# A nanobody against a bacterial Tudor domain-containing protein

The surface that this nanobody covered on its target, a bacterial Tudor domain-containing protein, was made mostly of strands and their adjoining loops. It combined small aliphatic side chains and a tryptophan with polar groups available for hydrogen bonding.

Target sequence: MPNVGDRVLAQWPQEKNWWYPGVIVTEGGGMCEVQFDDGDRATLKTDQARPLAISIGDRVYCRWKGGGAYYPGKIANVVGAAIWVDYDDGDHEVTSIGLIRVNVNEQ

Starting nanobody: QVQLQESGGGLVQPGGSLRLSCAASGSTFIFDIMGWYRQDPGKGRELVALITSGGSTNYAGSVKGRFTISRDNAKNTVYLEMSSLKPEDTAVYYCNAIREITGYLIEQFWGQGTQVTVSS

Here is the predicted structure of the unmutated complex.
Amino acid sequence: MPNVGDRVLAQWPQEKNWWYPGVIVTEGGGMCEVQFDDGDRATLKTDQARPLAISIGDRVYCRWKGGGAYYPGKIANVVGAAIWVDYDDGDHEVTSIGLIRVNVNEQ
Amino acid sequence: QVQLQESGGGLVQPGGSLRLSCAASGSTFIFDIMGWYRQDPGKGRELVALITSGGSTNYAGSVKGRFTISRDNAKNTVYLEMSSLKPEDTAVYYCNAIREITGYLIEQFWGQGTQVTVSS
């Protein structure tokens, strides 16, 4: 059961294969409202959100240096809001967990 | 304005020891994470060690058992005790400090770097 204040990965309605980090801001009746970390907001079925749980080795797509494009990588470490990403092209950085997305078909 | 200043680098023989220090100025808060990275020319910075404000640590596999990270929250300073140094440890070492702004956003600061050279 999602609760208000829960950190989640949630489906963005216009991008059905992509789940983005956010927080539950309302819930009830099998629906929840998610405030996404990028500023967007959507109302979703509760099964379109799941706990934000990121572990070492997880496949993610992350905005390199906070830019506009997402690049594939793997989580090398997580401490609070800080994530270490090893990108597939050999780059790596420490950045914000709010800058990731995950592909539903690769989980 | 936050500034990080590294010190303690230099030339040392293989098997030797060095102690790096990084002092933060211009901050009125304790950083959530402080750490050390190193960089060879033409490559990205690699994590060497990090330490949280609560004292939890993490080390790159190549330095575990030889390097020790510590911090003094009152002085806003992080240290790297380096022992059993190898030529492969030669790099510019950078201090990093991270402040969590929200549950999803960080702010980070970097020093200018200090050279460590391990050569006979």

Residues are numbered sequentially along each chain, without an antibody numbering scheme. All structures and outcomes here were computed, and none was measured. Each round made replacements in the template, meaning the best design up to that point, and was judged against it.

## Round 1: Ile33 to Val

Ile33, in the binder's CDR1, rested against the target's Val79. With valine there, predicted affinity increased, and the variant became the template.

Val33 touched both Val79 and Trp84. Elsewhere, the binder's Leu50 and Asn58 reached target Asn77 and its Thr52 met Val79, although its Arg45 lost a backbone hydrogen bond to His92. The shorter side chain may have let CDR2 settle closer.

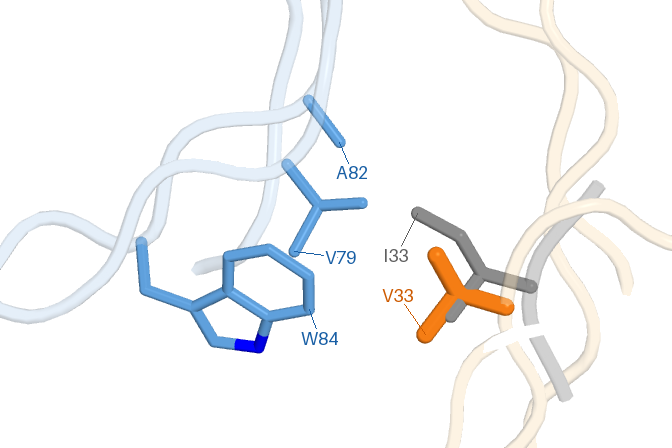
Ile33 to Val beside Val79, Ala82 and Trp84, with the old side chain gray, the new one orange and target residues blue. Each close-up shows one of several predicted models, with close polar atoms joined by dashes; the description keeps to bonds found in a majority of the models.

## Round 2: Gly103 to Pro and Leu105 to Gln

In CDR3, Gly103 only grazed the target's Arg7, Ala81 and Ile97, while Leu105 brushed Ala81 and Ser96. The double variant was a better predicted binder, and both replacements were carried forward.

The contacts stayed equally faint and did not explain the gain. Proline may have stiffened the loop, and glutamine may have suited an exposed position, but neither could be credited separately.

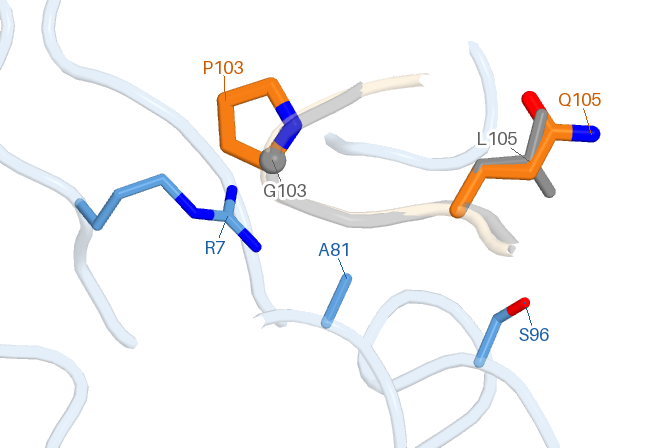
Gly103 to Pro and Leu105 to Gln, with target Arg7, Ala81 and Ser96.

## Round 3: Ile106 to His

Ile106 of CDR3 packed against the target's Ala81, Ala82, Thr95 and Ser96, with a backbone hydrogen bond to Ser96. Histidine was predicted to be strongly deleterious and was discarded.

No reliable binding arrangement emerged. A flat, polar ring probably fitted poorly where a branched aliphatic side chain had sat.

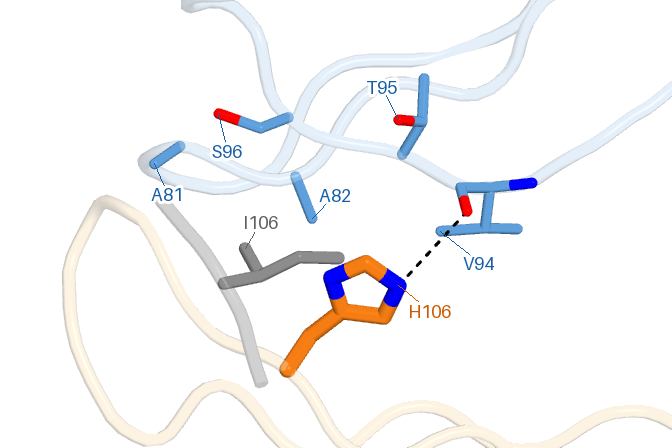
Ile106 to His, with target Ala81, Ala82, Val94, Thr95 and Ser96.

## Round 4: Tyr104 to Asn

The binder's Tyr104 lay against target Asp37 and made a backbone-to-backbone hydrogen bond with Gly98. The asparagine variant was expected to be a weaker binder, so the template stood.

Asn104 kept both interactions and added a hydrogen bond to Asp37, so the contacts alone did not account for the decline. The new bond may not have repaid the cost of stripping water from polar groups.

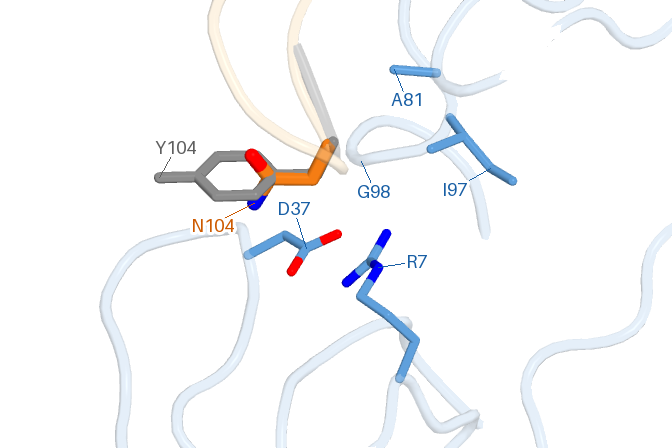
Tyr104 to Asn among target Arg7, Asp37, Ala81, Ile97 and Gly98.

## Round 5: Leu50 to Ile and Ile106 to Pro

Leu50 of CDR2 touched the target's Asn77 and Trp84, while Ile106 held the patch around Ala81 and Ser96. Predicted affinity decreased sharply, and the pair was dropped.

The nanobody docked differently, with Ile50 on Ala81, Ala82 and Ser96, and Pro106 on Trp84. Proline lacks a backbone hydrogen-bond donor and may have disrupted the link to Ser96, though either replacement could have driven the shift.

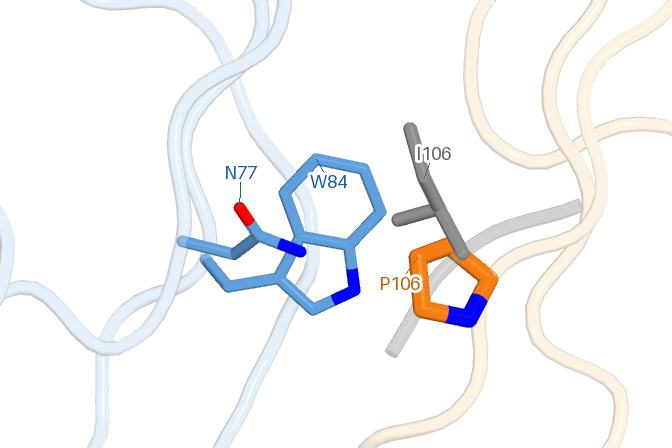
Ile106 to Pro near target Asn77 and Trp84, with the old binder laid onto the new pose.

## Round 6: Leu50 to Trp and Ile106 to Arg

The binder's Leu50 again started against Asn77 and Trp84, and Ile106 against Ala81, Ala82, Thr95 and Ser96. This combination was a far poorer predicted binder and was set aside.

The complex could not be modelled with confidence. Both side chains were larger, and arginine added a charge, so crowding or charge burial was plausible, but the blame could not be apportioned.

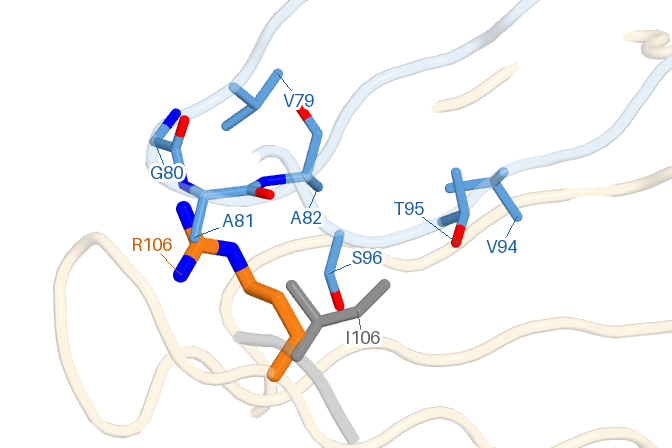
Ile106 to Arg laid onto the earlier pose, with target Val79 through Ala82 and Val94 through Ser96.

## Round 7: Thr102 to Ser

Thr102 in CDR3 made only glancing contact with the target's Ala81. Serine was predicted to be neutral, and threonine stayed.

Ser102 was just as peripheral, suggesting that the missing methyl group had contributed little.

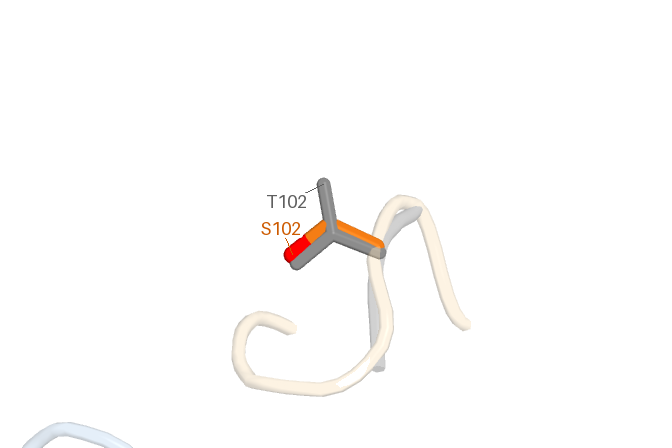
Thr102 to Ser, with no target residue near enough to be drawn.

## Round 8: Ile98 to Leu

Ile98 of CDR3 sat against the target's Ala82, Trp84 and Val94. Leucine brought a large decrease in predicted affinity and was not kept.

The binder shifted to another pose, with Leu98 on Val79 and Trp84. Because these isomers differ in where they branch, shape probably mattered here beyond hydrophobicity.

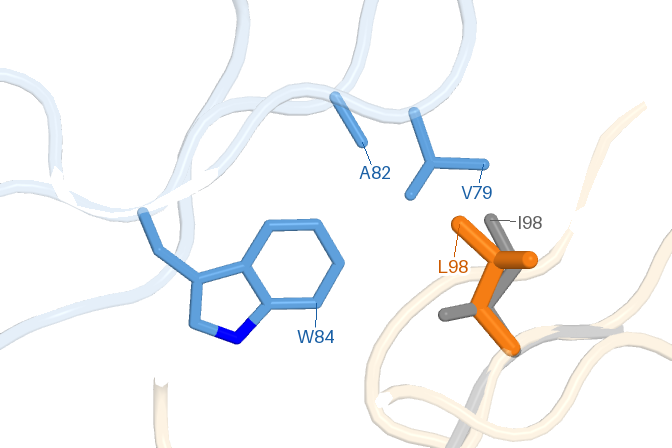
Ile98 to Leu near target Val79, Ala82 and Trp84, with the old binder superimposed on the new pose.

## Round 9: Leu50 to Thr

The binder's Leu50 spanned target Asn77 and Trp84. With threonine in its place, predicted affinity was about the same, and the template retained leucine.

Thr50 touched Trp84 but no longer Asn77. The binder's Asn58 also lost its hydrogen bond to Asn77, and Ile98 lost contact with Ala82. These interactions were apparently dispensable in this setting.

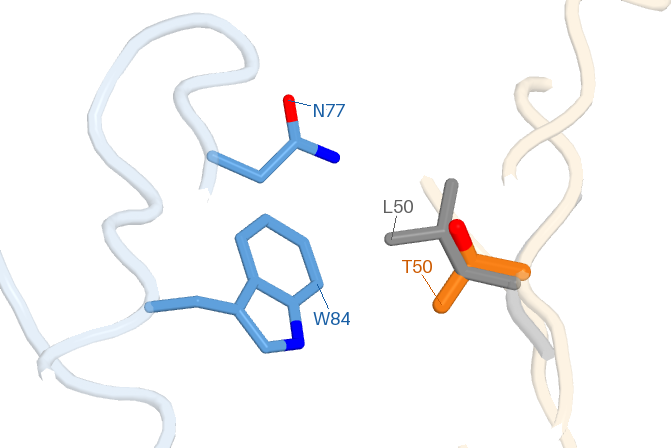
Leu50 to Thr beside target Asn77 and Trp84.

## Round 10: Val33 to Met

Val33 of the binder nestled against the target's Val79 and Trp84. The methionine variant was expected to be a much weaker binder, so valine remained.

Met33 reached Ala82 as well, but its neighbours lost contacts: Leu50 with Asn77, Thr52 with Val79, and Ile98 with Ala82. The longer side chain probably acted as a wedge, consistent with valine's earlier advantage over isoleucine.

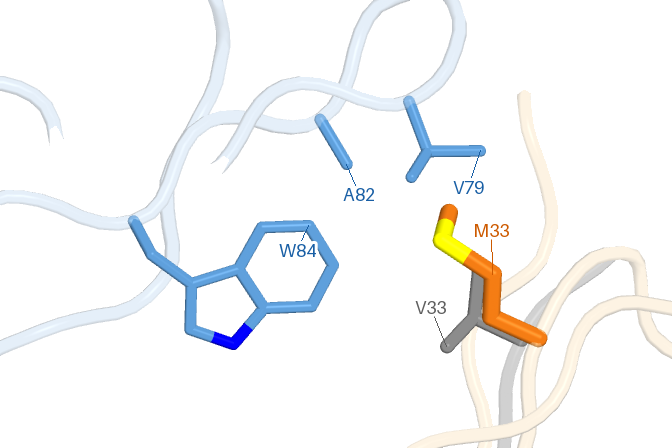
Val33 to Met, with target Val79, Ala82 and Trp84.

## Round 11: Pro103 to Ala

The binder's Pro103 skimmed target Arg7, Ala81 and Ile97. Alanine left predicted affinity essentially unchanged and was not adopted.

Ala103 made the same faint contacts. Proline's ring therefore seemed unnecessary, weakening the idea that its particular rigidity explained round 2.

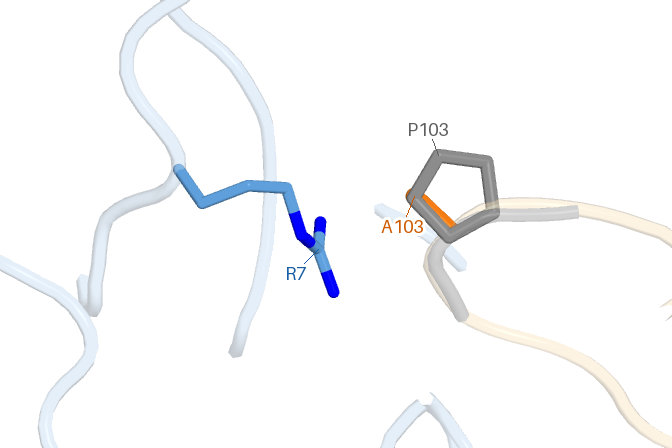
Pro103 to Ala near target Arg7.

## Round 12: Thr52 to Val

Thr52 in CDR2 leaned on the target's Val79. Valine was predicted to be highly deleterious, and the template kept threonine.

The pose changed, carrying Val52 over to Val94 and Thr95. Since the two side chains are similar in shape, the hydroxyl may have mattered, perhaps by supporting the loop, but the contacts did not show how.

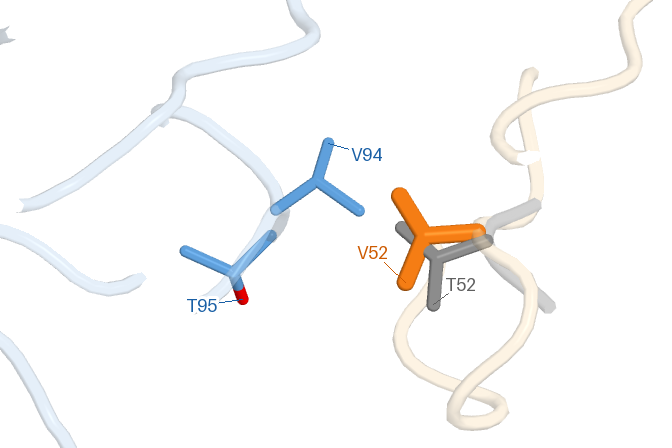
Thr52 to Val near target Val94 and Thr95, with the old binder overlaid on the new pose.

## Round 13: Ile106 to Phe

The binder's Ile106 covered Ala81, Ala82, Thr95 and Ser96, bonding to the last through its backbone. Phenylalanine gave a far poorer predicted binder and was rejected.

As with histidine, no dependable pose was found. Since even a nonpolar ring fared badly, the site probably selected for size and shape.

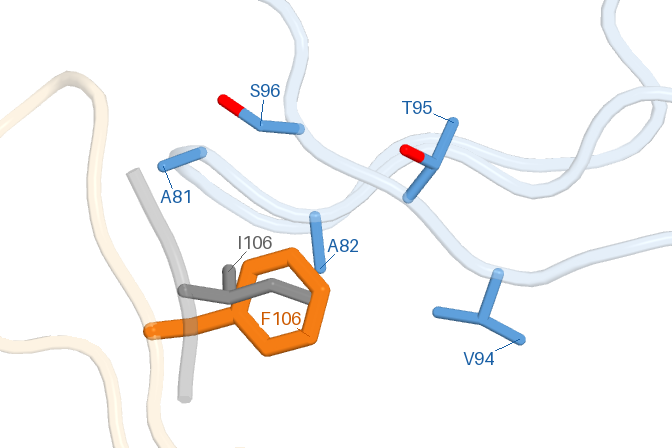
Ile106 to Phe, with target Ala81, Ala82, Val94, Thr95 and Ser96.

## Round 14: Tyr104 to Ala

Tyr104 of CDR3 touched target Asp37 and shared a backbone hydrogen bond with Gly98. Alanine was predicted to be beneficial, and this variant became the template.

Ala104 preserved both interactions. In addition, the binder's Pro103 gained a backbone hydrogen bond to Arg7, and its framework Glu46 met His92. A small nonpolar side chain may have let the loop settle without tyrosine's bulk or asparagine's desolvation cost.

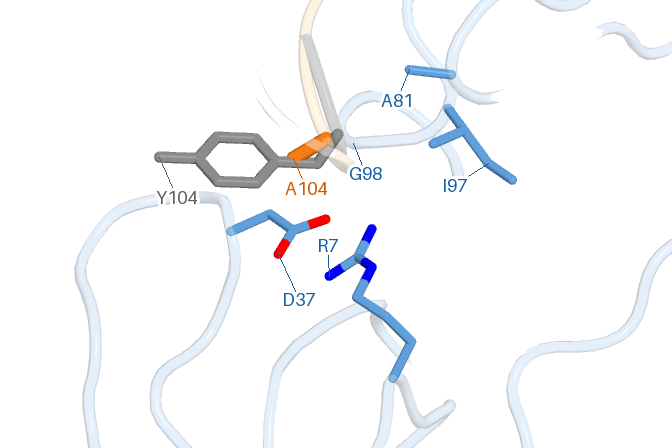
Tyr104 to Ala among target Arg7, Asp37, Ala81, Ile97 and Gly98.

## Round 15: Leu50 to Ile and Asn58 to Thr

In CDR2, Leu50 contacted the target's Asn77 and Trp84, and Asn58 hydrogen-bonded to Asn77. Predicted affinity decreased steeply, so neither replacement was kept.

In an altered pose, Ile50 lay on Ala81, Ala82 and Ser96, while Thr58 touched Ala81 and hydrogen-bonded to Ser96. Ile50 had landed on the same patch in round 5, which cast suspicion on it, but it was never tested alone.

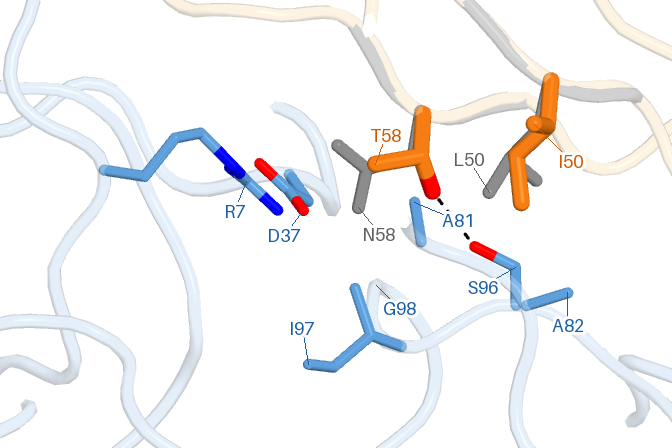
Leu50 to Ile and Asn58 to Thr, with the old binder laid onto the new pose near target residues including Ala81, Ala82 and Ser96.

## Round 16: Gln105 to Asn

The binder's Gln105 lightly brushed target Ala81 and Ser96. Asparagine was expected to give an equally strong binder, and glutamine was retained.

Asn105 stayed on the fringe, where side-chain length seemed unimportant. The contact between binder Glu46 and target His92 disappeared without evident cost.

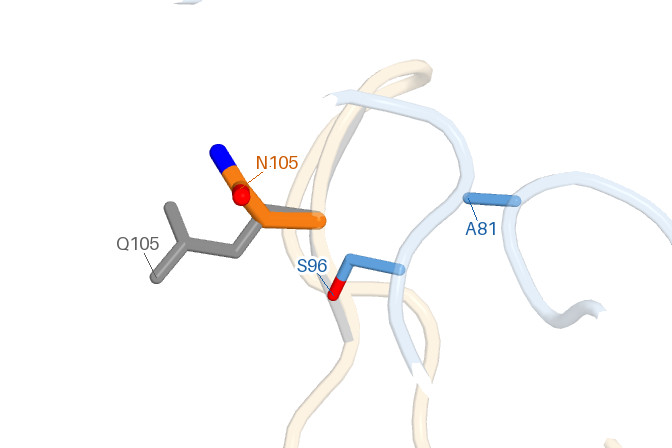
Gln105 to Asn beside target Ala81 and Ser96.

## The best design

The round 14 template was the best overall, combining Ile33 to Val, Gly103 to Pro, Leu105 to Gln and Tyr104 to Ala. It was a far better predicted binder than the starting nanobody, with a confidently modelled interface.

Final nanobody: QVQLQESGGGLVQPGGSLRLSCAASGSTFIFDVMGWYRQDPGKGRELVALITSGGSTNYAGSVKGRFTISRDNAKNTVYLEMSSLKPEDTAVYYCNAIREITPAQIEQFWGQGTQVTVSS

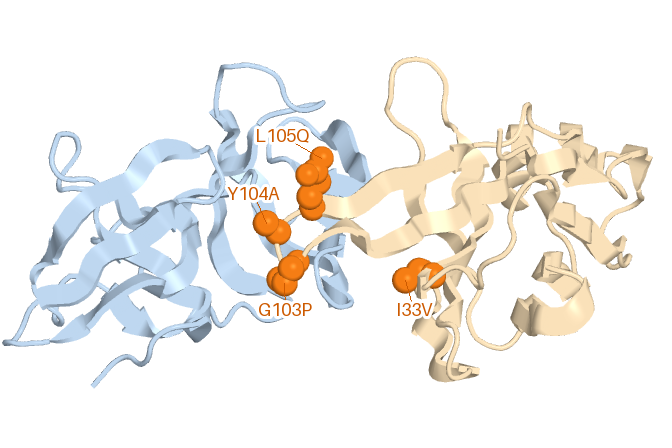
The whole final complex, with the target pale blue, the binder pale orange and side chains that differ from the start as orange spheres.

## What this target wants from a binder

The predictions favored closely fitted aliphatic side chains at the core: binder Val33 against Val79 and Trp84, Ile98 against Ala82 and Trp84, and Ile106 against Ala81, Ala82, Thr95 and Ser96. They also favored threonine at binder position 52, beside Val79, and alanine at 104, beside Asp37.

Hydrogen bonds surrounded this core, linking the backbone of binder residues 103, 104 and 106 to Arg7, Gly98 and Ser96, respectively. Binder Tyr37 bonded to Trp84, and Glu100 and Gln108 to the backbone of Ala81 and Val94, though these three were never varied. Positions 102, 103 and 105 tolerated modest changes, and 50 accepted leucine or threonine.

The predictions argued against longer side chains at 33, aromatic rings at 106, leucine at 98, valine at 52 and asparagine at 104. Isoleucine or tryptophan at 50, threonine at 58, and proline or arginine at 106 were disfavored too, but only in pairs. Throughout, fit appeared to matter more than added bulk or an extra hydrogen bond.